User: The target is a DUF2690 domain-containing protein from Streptomyces.

Target sequence: MATGLLAGMLIGAPASQGEPLTRGSLTKCSGFECRNKDSQRMECHIGVWTAAAAKVDGVHLELRYSPRCGAAWARITEGQVGDTARVEGPHNHSAARSITYDRDTYSPMVEAPYPAAARACVVLKDGGKEVCTPQGGASPLPAAVTDESKP

Starting binder: QNYDDDYDIRNMTLEQWIEFIESIIDYYLRNGMSKADILRYVREFDREAKKYLSRRDYREFRRESDRELRINLGL

The two are predicted to dock like this:
């Protein structure tokens, strides 16, 4: 490579000619890199499903799983301000977020690459009940999500 | 603030399905899943896509999914 090529690339050569051969550009993170990241900002929220679910006092809790990112998070719906969604994954990593307005939220991610499992938990406001899903993960691909939105 | 429902596998467009399958193959190759296991996993997703895409879109998806398997797995 002549030294002049580097200068040409600094001047903004068209991306298509020198396009990198890197992989993983289809998501913003994978596995460990996804810890504490927002699933939507990392584009992990495309192609997800509910790997496990639970319900407590009308609050619906789901473990959401992204095979593209090898990551999982907790979502709660039909909750109240102060209810907390928490996800627990391997290596004692967890992440949580509380509802601050409306009736739902979702936690940041934990890593959960195949074949690792995770689980989701909800902690009801004001030191209330804590309920967790079973463990869930990517192998084998689970059946379609069971809708538990009706109490 | 529930954005997940718009992008559940039940709701993906053809373009999102193609991006999805490319990402899966790339990720699991990089993370050491065997080619046989990747093929099996991709076929599970092919079956899911068939449930939710139109017949025309599914045909295009399968062409692209099969192409990615050939390129990356030597099939």
């Amino acid at each position: 490579m002549a030294t002049g090529l580097l200068a040409g690339m600094l001047i903004g050569a068209p991306a298509s000619q020198g396009e990198p051969l890197t992989r993983g550009s289809l998501t913003k993170c994978s596995g460990f890199e996804c810890r504490n990241k927002d699933s939507q900002r990392m584009e992990c929220h495309i192609g997800v499903w509910t790997a496990a679910a639970a319900k407590v006092d009308g609050v619906h809790l789901e473990l959401r799983y992204s095979p593209r990112c090898g990551a999982a998070w907790a979502r709660i719906t039909e909750g109240q301000v102060g209810d907390t969604a928490r996800v627990e994954g391997p290596h004692n990593h967890s992440a949580a977020r509380s509802i601050t307005y409306d009736r739902d939220t979702y936690s940041p991610m934990v890593e959960a690459p195949y074949p690792a499992a995770a689980r989701a938990c909800v902690v009801l406001k004001d030191g209330g009940k804590e309920v967790c899903t079973p463990q869930g993960g990517a192998s084998p691909l689970p059946a379609a999500v069971t809708d538990e939105s009706k109490p | 603030q529930n954005y997940d429902d718009d992008y559940d596998i039940r709701n993906m467009t053809l373009e999102q399905w193609i991006e999805f399958i490319e990402s899966i193959i790339d990720y699991y190759l990089r993370n050491g899943m065997s080619k046989a296991d990747i093929l099996r996993y991709v076929r599970e997703f092919d079956r899911e896509a068939k449930k939710y895409l139109s017949r025309r879109d599914y045909r295009e998806f399968r062409r692209e999914s099969d192409r990615e398997l050939r390129i990356n797995l030597g099939l």

Reply: All structures and binding effects here are computed predictions that would need experimental confirmation.

User: The first trial puts proline in place of the binder's Asp8, a loop residue salt-bridged to target Arg64. Is that neutral for binding?

Reply: No, it is predicted to be detrimental, so the starting design remains the template. No reliable binding pose emerges, perhaps because proline restricts the loop's backbone.

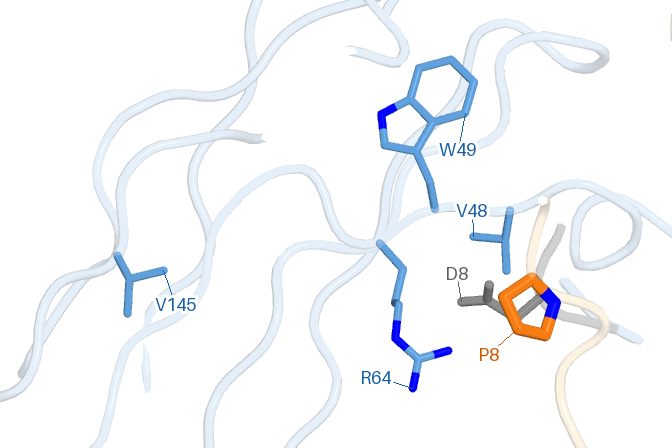
Proline in place of Asp8 near target Val48 and Arg64, with the old side chain gray, the new one orange and target residues blue. Each close-up shows one of several predicted models, with close polar atoms joined by dashes; the text goes by what most predictions agree on, which may be fewer bonds.

User: What is the expected effect of aspartate in place of Ile24, which rests against target Pro67 and Arg68 from helix 1?

Reply: It is expected to diminish binding greatly, and the template stays. The binder finds no convincing placement. Burying a charge against Pro67 probably costs more than pairing with Arg68 could repay.

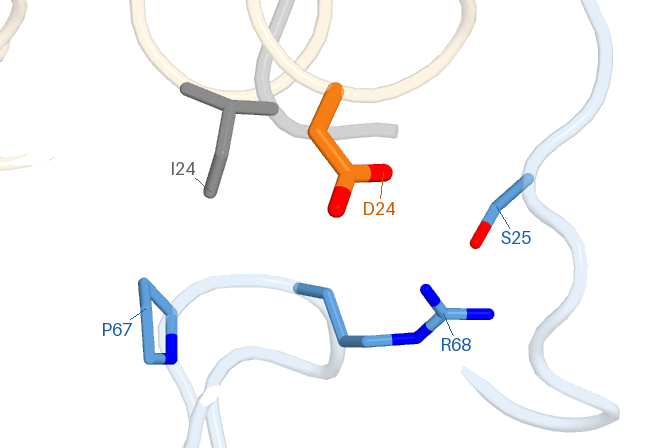
Aspartate in place of Ile24, with target Pro67 and Arg68.

User: Glu44 in helix 2 lies against target Leu141. How does aspartate in its place alter recognition?

Reply: Predicted recognition is essentially unchanged, and Glu44 stays. The shorter side chain only grazes target Pro140 and Leu141, suggesting that the original contact contributes little.

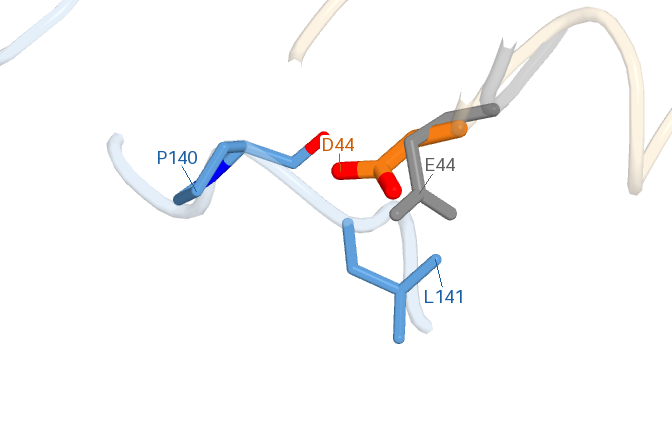
Aspartate in place of Glu44, with target Pro140 and Leu141.

User: Take leucine in place of Ile9, threonine in place of Ile24 and glutamine in place of Tyr27. On the target, Ile9 touches Gly47 and Trp49 and bonds to Val48's backbone, Ile24 meets Pro67 and Arg68, and Tyr27 meets Ser30 and Gly70. Would this mature affinity?

Reply: Yes, predicted affinity rises greatly, making this the template. Leu9 and Thr24 keep their packing partners, though Leu9 lacks the backbone bond and binder Asp8 loses its salt bridge. Gln27 hydrogen-bonds to target Ser30 and the Arg68 backbone. An amide may suit that polar spot better than a ring, but no mutation can be credited alone.

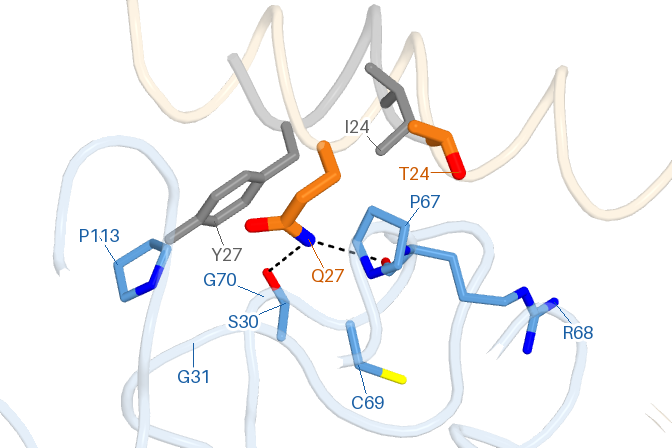
Glutamine in place of Tyr27 and threonine in place of Ile24, with target Ser30, Pro67 and Arg68.

User: Ser23 hydrogen-bonds to target Arg68, Thr24 touches target Pro67 and Arg68, and Phe45 meets target Trp49. Is it neutral to put threonine, asparagine and tyrosine in their respective places?

Reply: No, it is predicted to be highly detrimental and is not kept. The binder shifts: Thr23 only brushes Arg68, Asn24 retains just Pro67, and Tyr45 leaves Trp49 for target Pro140 and Leu141. A looser hold around Arg68 may contribute.

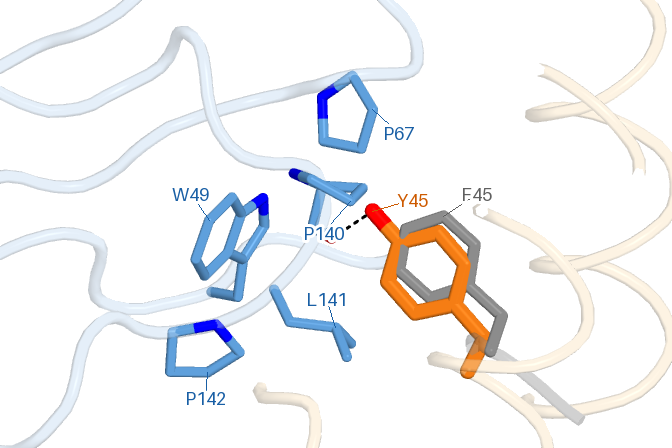
Tyrosine in place of Phe45, with target Trp49, Pro140 and Leu141.

User: What is expected from histidine in place of Tyr41, which contacts target Tyr114 and Pro140 from helix 2?

Reply: It is expected to enhance binding and joins the template. His41 keeps both partners, binder Asp37 reaches Tyr114, and the Asp8 salt bridge and Leu9 backbone bond return. The smaller ring may let the binder settle closer.

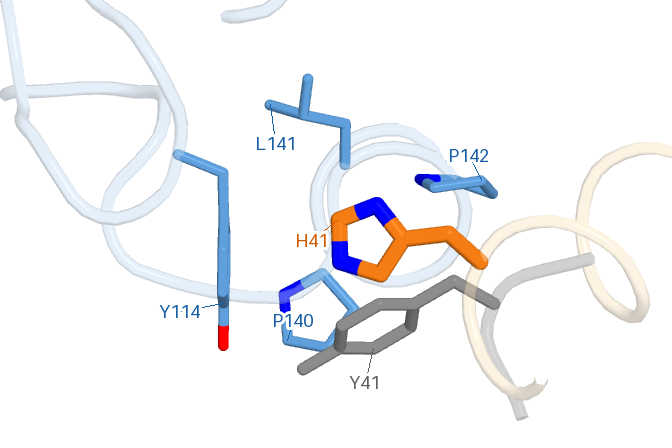
Histidine in place of Tyr41, with target Tyr114 and Pro140.

User: Loop residue Asp4 only skims the target around Arg64, Trp73 and Arg75. How does glutamine in its place alter recognition?

Reply: Modelled recognition is about the same, so Asp4 stays. Gln4 hydrogen-bonds to target Ser39 and Trp73, but binder Tyr3 loses target Gln40 and His45, possibly cancelling the gain.

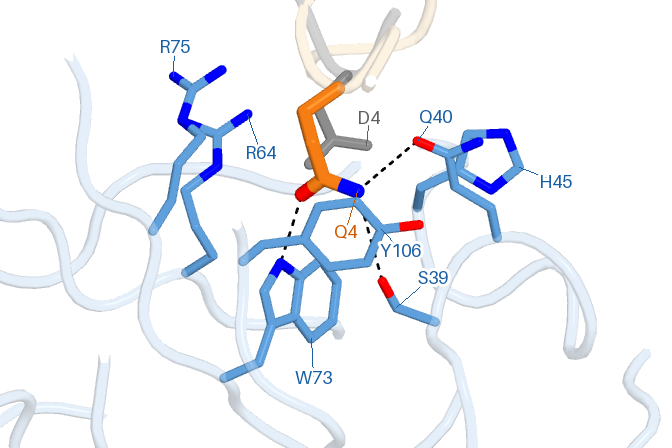
Glutamine in place of Asp4, with target Ser39 and Trp73.

User: Would valine in place of Tyr28, a helix 1 residue in faint contact with target Pro67, mature affinity?

Reply: No, it sharply erodes predicted affinity, and Tyr28 stays. No dependable pose forms, which so slight a contact does not explain. Tyrosine may support the binder's own fold, and valine is a poor helix former.

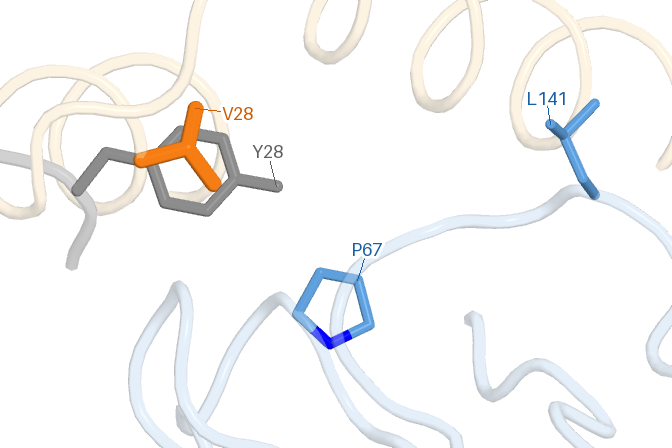
Valine in place of Tyr28, with target Pro67 and Leu141.

User: Consider arginine in place of Asn2, glutamine in place of Thr24 and isoleucine in place of Met33. On the target, Asn2 grazes Arg75, Thr77 and Asp104, Thr24 meets Pro67 and Arg68, and Met33 meets Tyr114. Is this neutral?

Reply: No, the prediction is strongly detrimental, and the template stands. There is no trustworthy pose to inspect. Glutamine might crowd Pro67, or arginine might repel Arg75, but the effects cannot be separated.

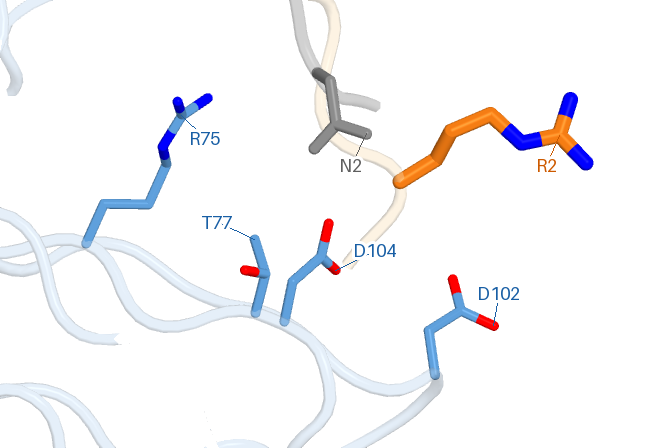
Arginine in place of Asn2, overlaid on the template's pose, with target Arg75, Thr77 and Asp104.

User: Asn31 in helix 1 hydrogen-bonds to the backbone of target Tyr114. What should serine in its place do?

Reply: It is expected to enhance binding and is carried forward. Ser31 sits against Tyr114, while binder Tyr3 gains target Arg75 and Leu9 gains target Pro142. Binder Asp37 and Arg40 release Tyr114, however, so the contacts offer no clear explanation.

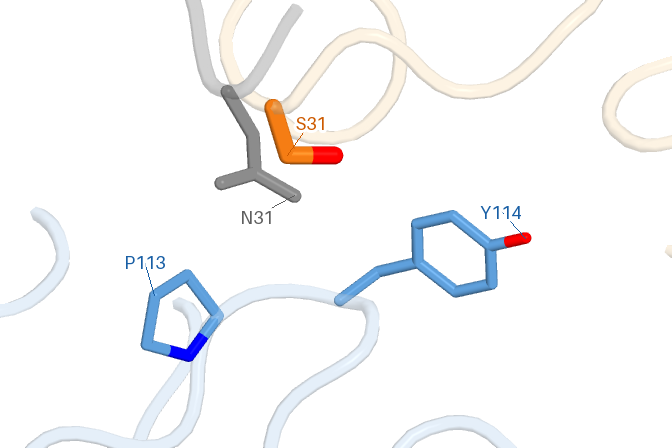
Serine in place of Asn31, with target Pro113 and Tyr114.

User: How does recognition change with isoleucine in place of Tyr7, valine in place of Asp8 and aspartate in place of Asn11? On the target, Tyr7 touches His45 and Ile46 and bonds to Gly47's backbone, Asp8 touches Val48 and pairs with Arg64, and Asn11 has no lasting partner.

Reply: Predicted recognition improves, and all three enter the template. Ile7 makes backbone-to-backbone hydrogen bonds with His45, Gly47 and Val48. Val8 hardly touches the target, and Asp11 remains unengaged. Beta-branched residues may favor an extended loop suited to backbone pairing, though no mutation is tested alone.

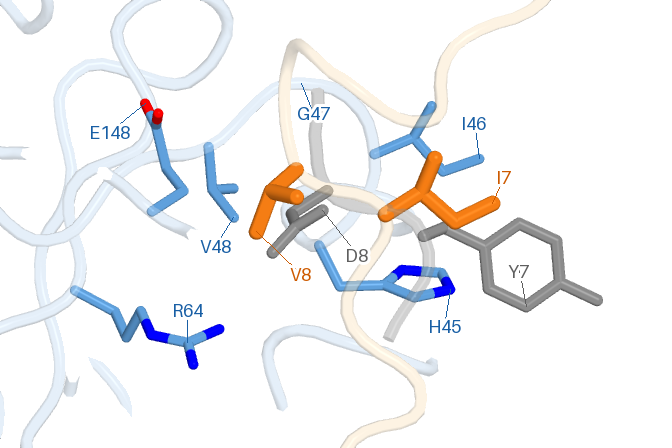
Isoleucine in place of Tyr7 and valine in place of Asp8, with target His45, Gly47, Val48 and Arg64.

User: Would serine in place of the binder's Glu68, in helix 3 with no persistent target contact, mature affinity?

Reply: No, computed affinity stays about flat, and Glu68 remains. Serine finds no partner either, which probably explains the result.

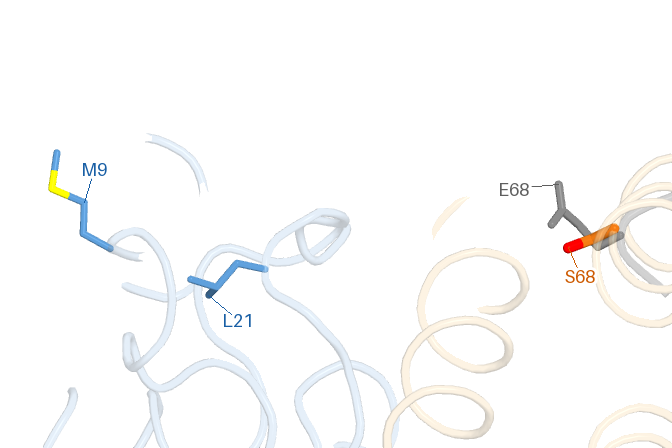
Serine in place of Glu68, with target Met9 and Leu21.

User: On the target, binder Gln1 touches Tyr101, Glu19 salt-bridges Arg68, and Phe45 meets Trp49, Leu141 and Pro142. Is it neutral to put asparagine, tyrosine and leucine in place of Gln1, Glu19 and Phe45, respectively?

Reply: Yes, it is predicted to be roughly neutral, leaving the template unchanged. Asn1 makes a backbone hydrogen bond to Tyr101, Tyr19 hydrogen-bonds to Arg68 and target Leu26's backbone, and Leu45 keeps only Pro142. New polar bonds may offset lost packing.

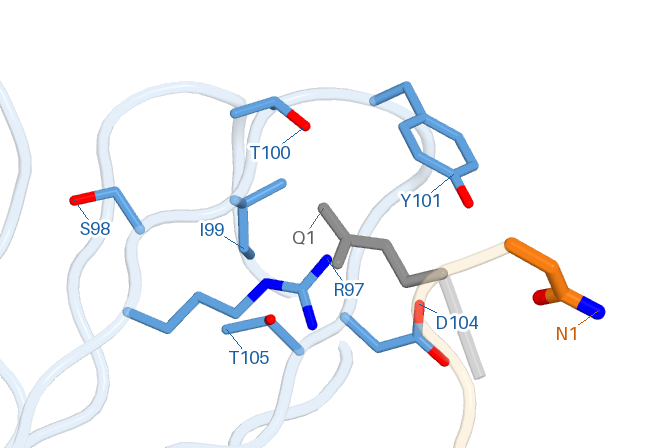
Asparagine in place of Gln1, with target Tyr101 and Asp104.

User: What is expected from lysine in place of Gln1, isoleucine in place of Leu9 and arginine in place of Gln27? On the target, Gln1 touches Tyr101, Leu9 engages Gly47, Val48 and Pro142, and Gln27 bonds to Ser30 and Arg68's backbone.

Reply: Binding is expected to diminish greatly, so none is kept. Lys1 loses Tyr101, Ile9 trades Pro142 for target Leu141, and Arg27 keeps Ser30 but loses the backbone bond. A positive charge beside target Arg68 may be part of the cost.

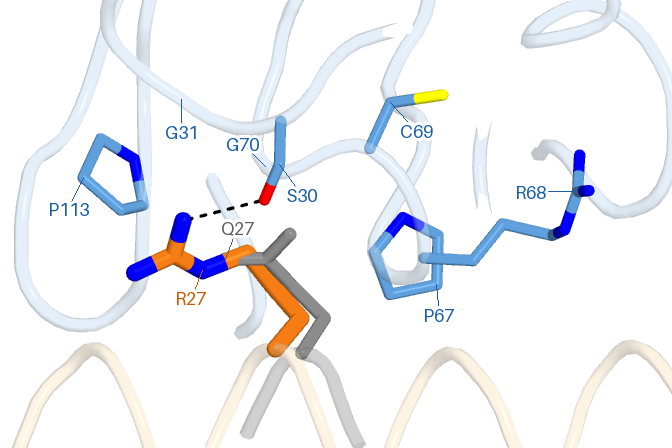
Arginine in place of Gln27, with target Ser30 and Arg68.

User: How does recognition respond to glutamate in place of that same Leu9, phenylalanine in place of Glu22 and tryptophan in place of His41? Glu22 brushes target Leu26, and His41 rests on target Ala138 and Leu141.

Reply: Predicted recognition worsens severely, and the template holds. No credible pose emerges. Charge at the nonpolar contact of position 9 or excess bulk at 41 could be responsible.

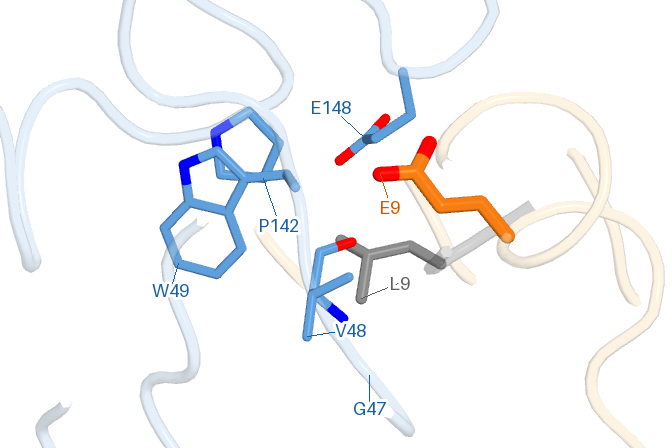
Glutamate in place of Leu9, overlaid on the template's pose, with target Gly47, Trp49 and Pro142.

User: Would isoleucine in place of Met12, methionine in place of Arg40 and isoleucine in place of Glu44 mature affinity? Met12 covers target Gly47, while Arg40 grazes target Leu141 and Glu44 leans on it.

Reply: No, modelled affinity erodes sharply, and these are dropped. The binder moves, bringing Ile12 to target His45 and Ile46, Met40 to target Val145 and Ile44 to target Trp49. Binder Ile7 loses its backbone bond to His45. The added hydrophobic surface may encourage a poorer alignment.

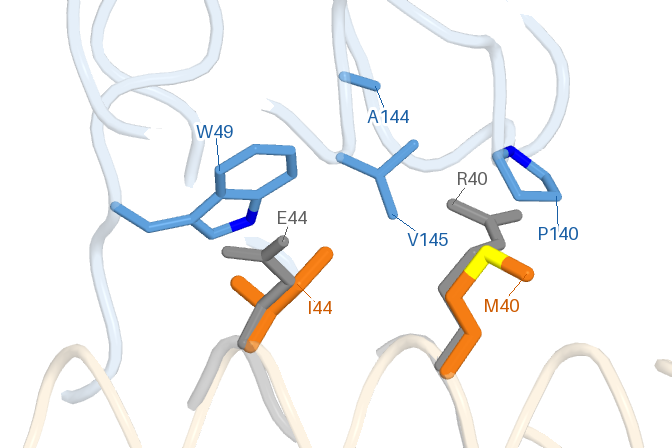
Isoleucine in place of Glu44 and methionine in place of Arg40, with the old binder overlaid on the new pose near target Trp49 and Val145.

User: Which design is best overall, and what does this target want?

Reply: The best, predicted to bind far better than the start, carries Ile7, Val8, Leu9, Asp11, Thr24, Gln27, Ser31 and His41: QNYDDDIVLRDMTLEQWIEFIESTIDQYLRSGMSKADILRHVREFDREAKKYLSRRDYREFRRESDRELRINLGL

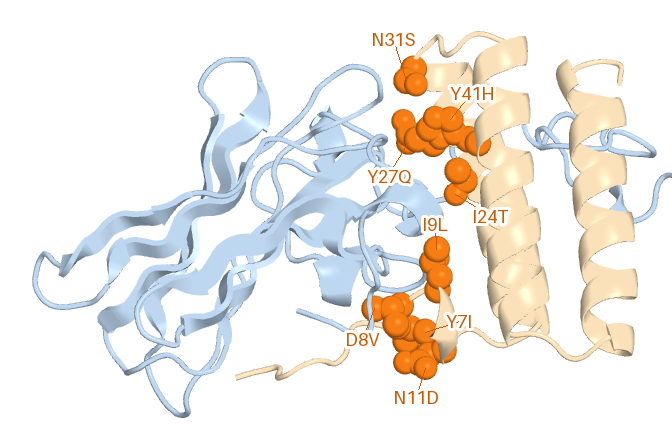
The final complex, with the target pale blue, the binder pale orange and side chains that differ from the start as orange spheres.

The predictions favor a binder loop that pairs its backbone with target His45 through Val48, with nonpolar side chains at 7, 9 and 12 and aspartates at 4 and 6 facing target Arg64.

In helix 1, they favor Phe20, a compact uncharged residue at 24 and Tyr28 around target Pro67. Glu19 pairs with target Arg68, the neutral amide of Gln27 bonds to target Ser30 and Arg68's backbone, and a small serine at 31 suits target Tyr114. In helix 2, they favor histidine at 41, with Phe45 covering target Trp49, Leu141 and Pro142.

They disfavor proline at 8, aspartate at 24 and valine at 28. Amides at 24, glutamate at 9, arginine at 27, tryptophan at 41 and hydrophobic replacements at 40 and 44 also look risky, although that evidence comes only from combined mutations.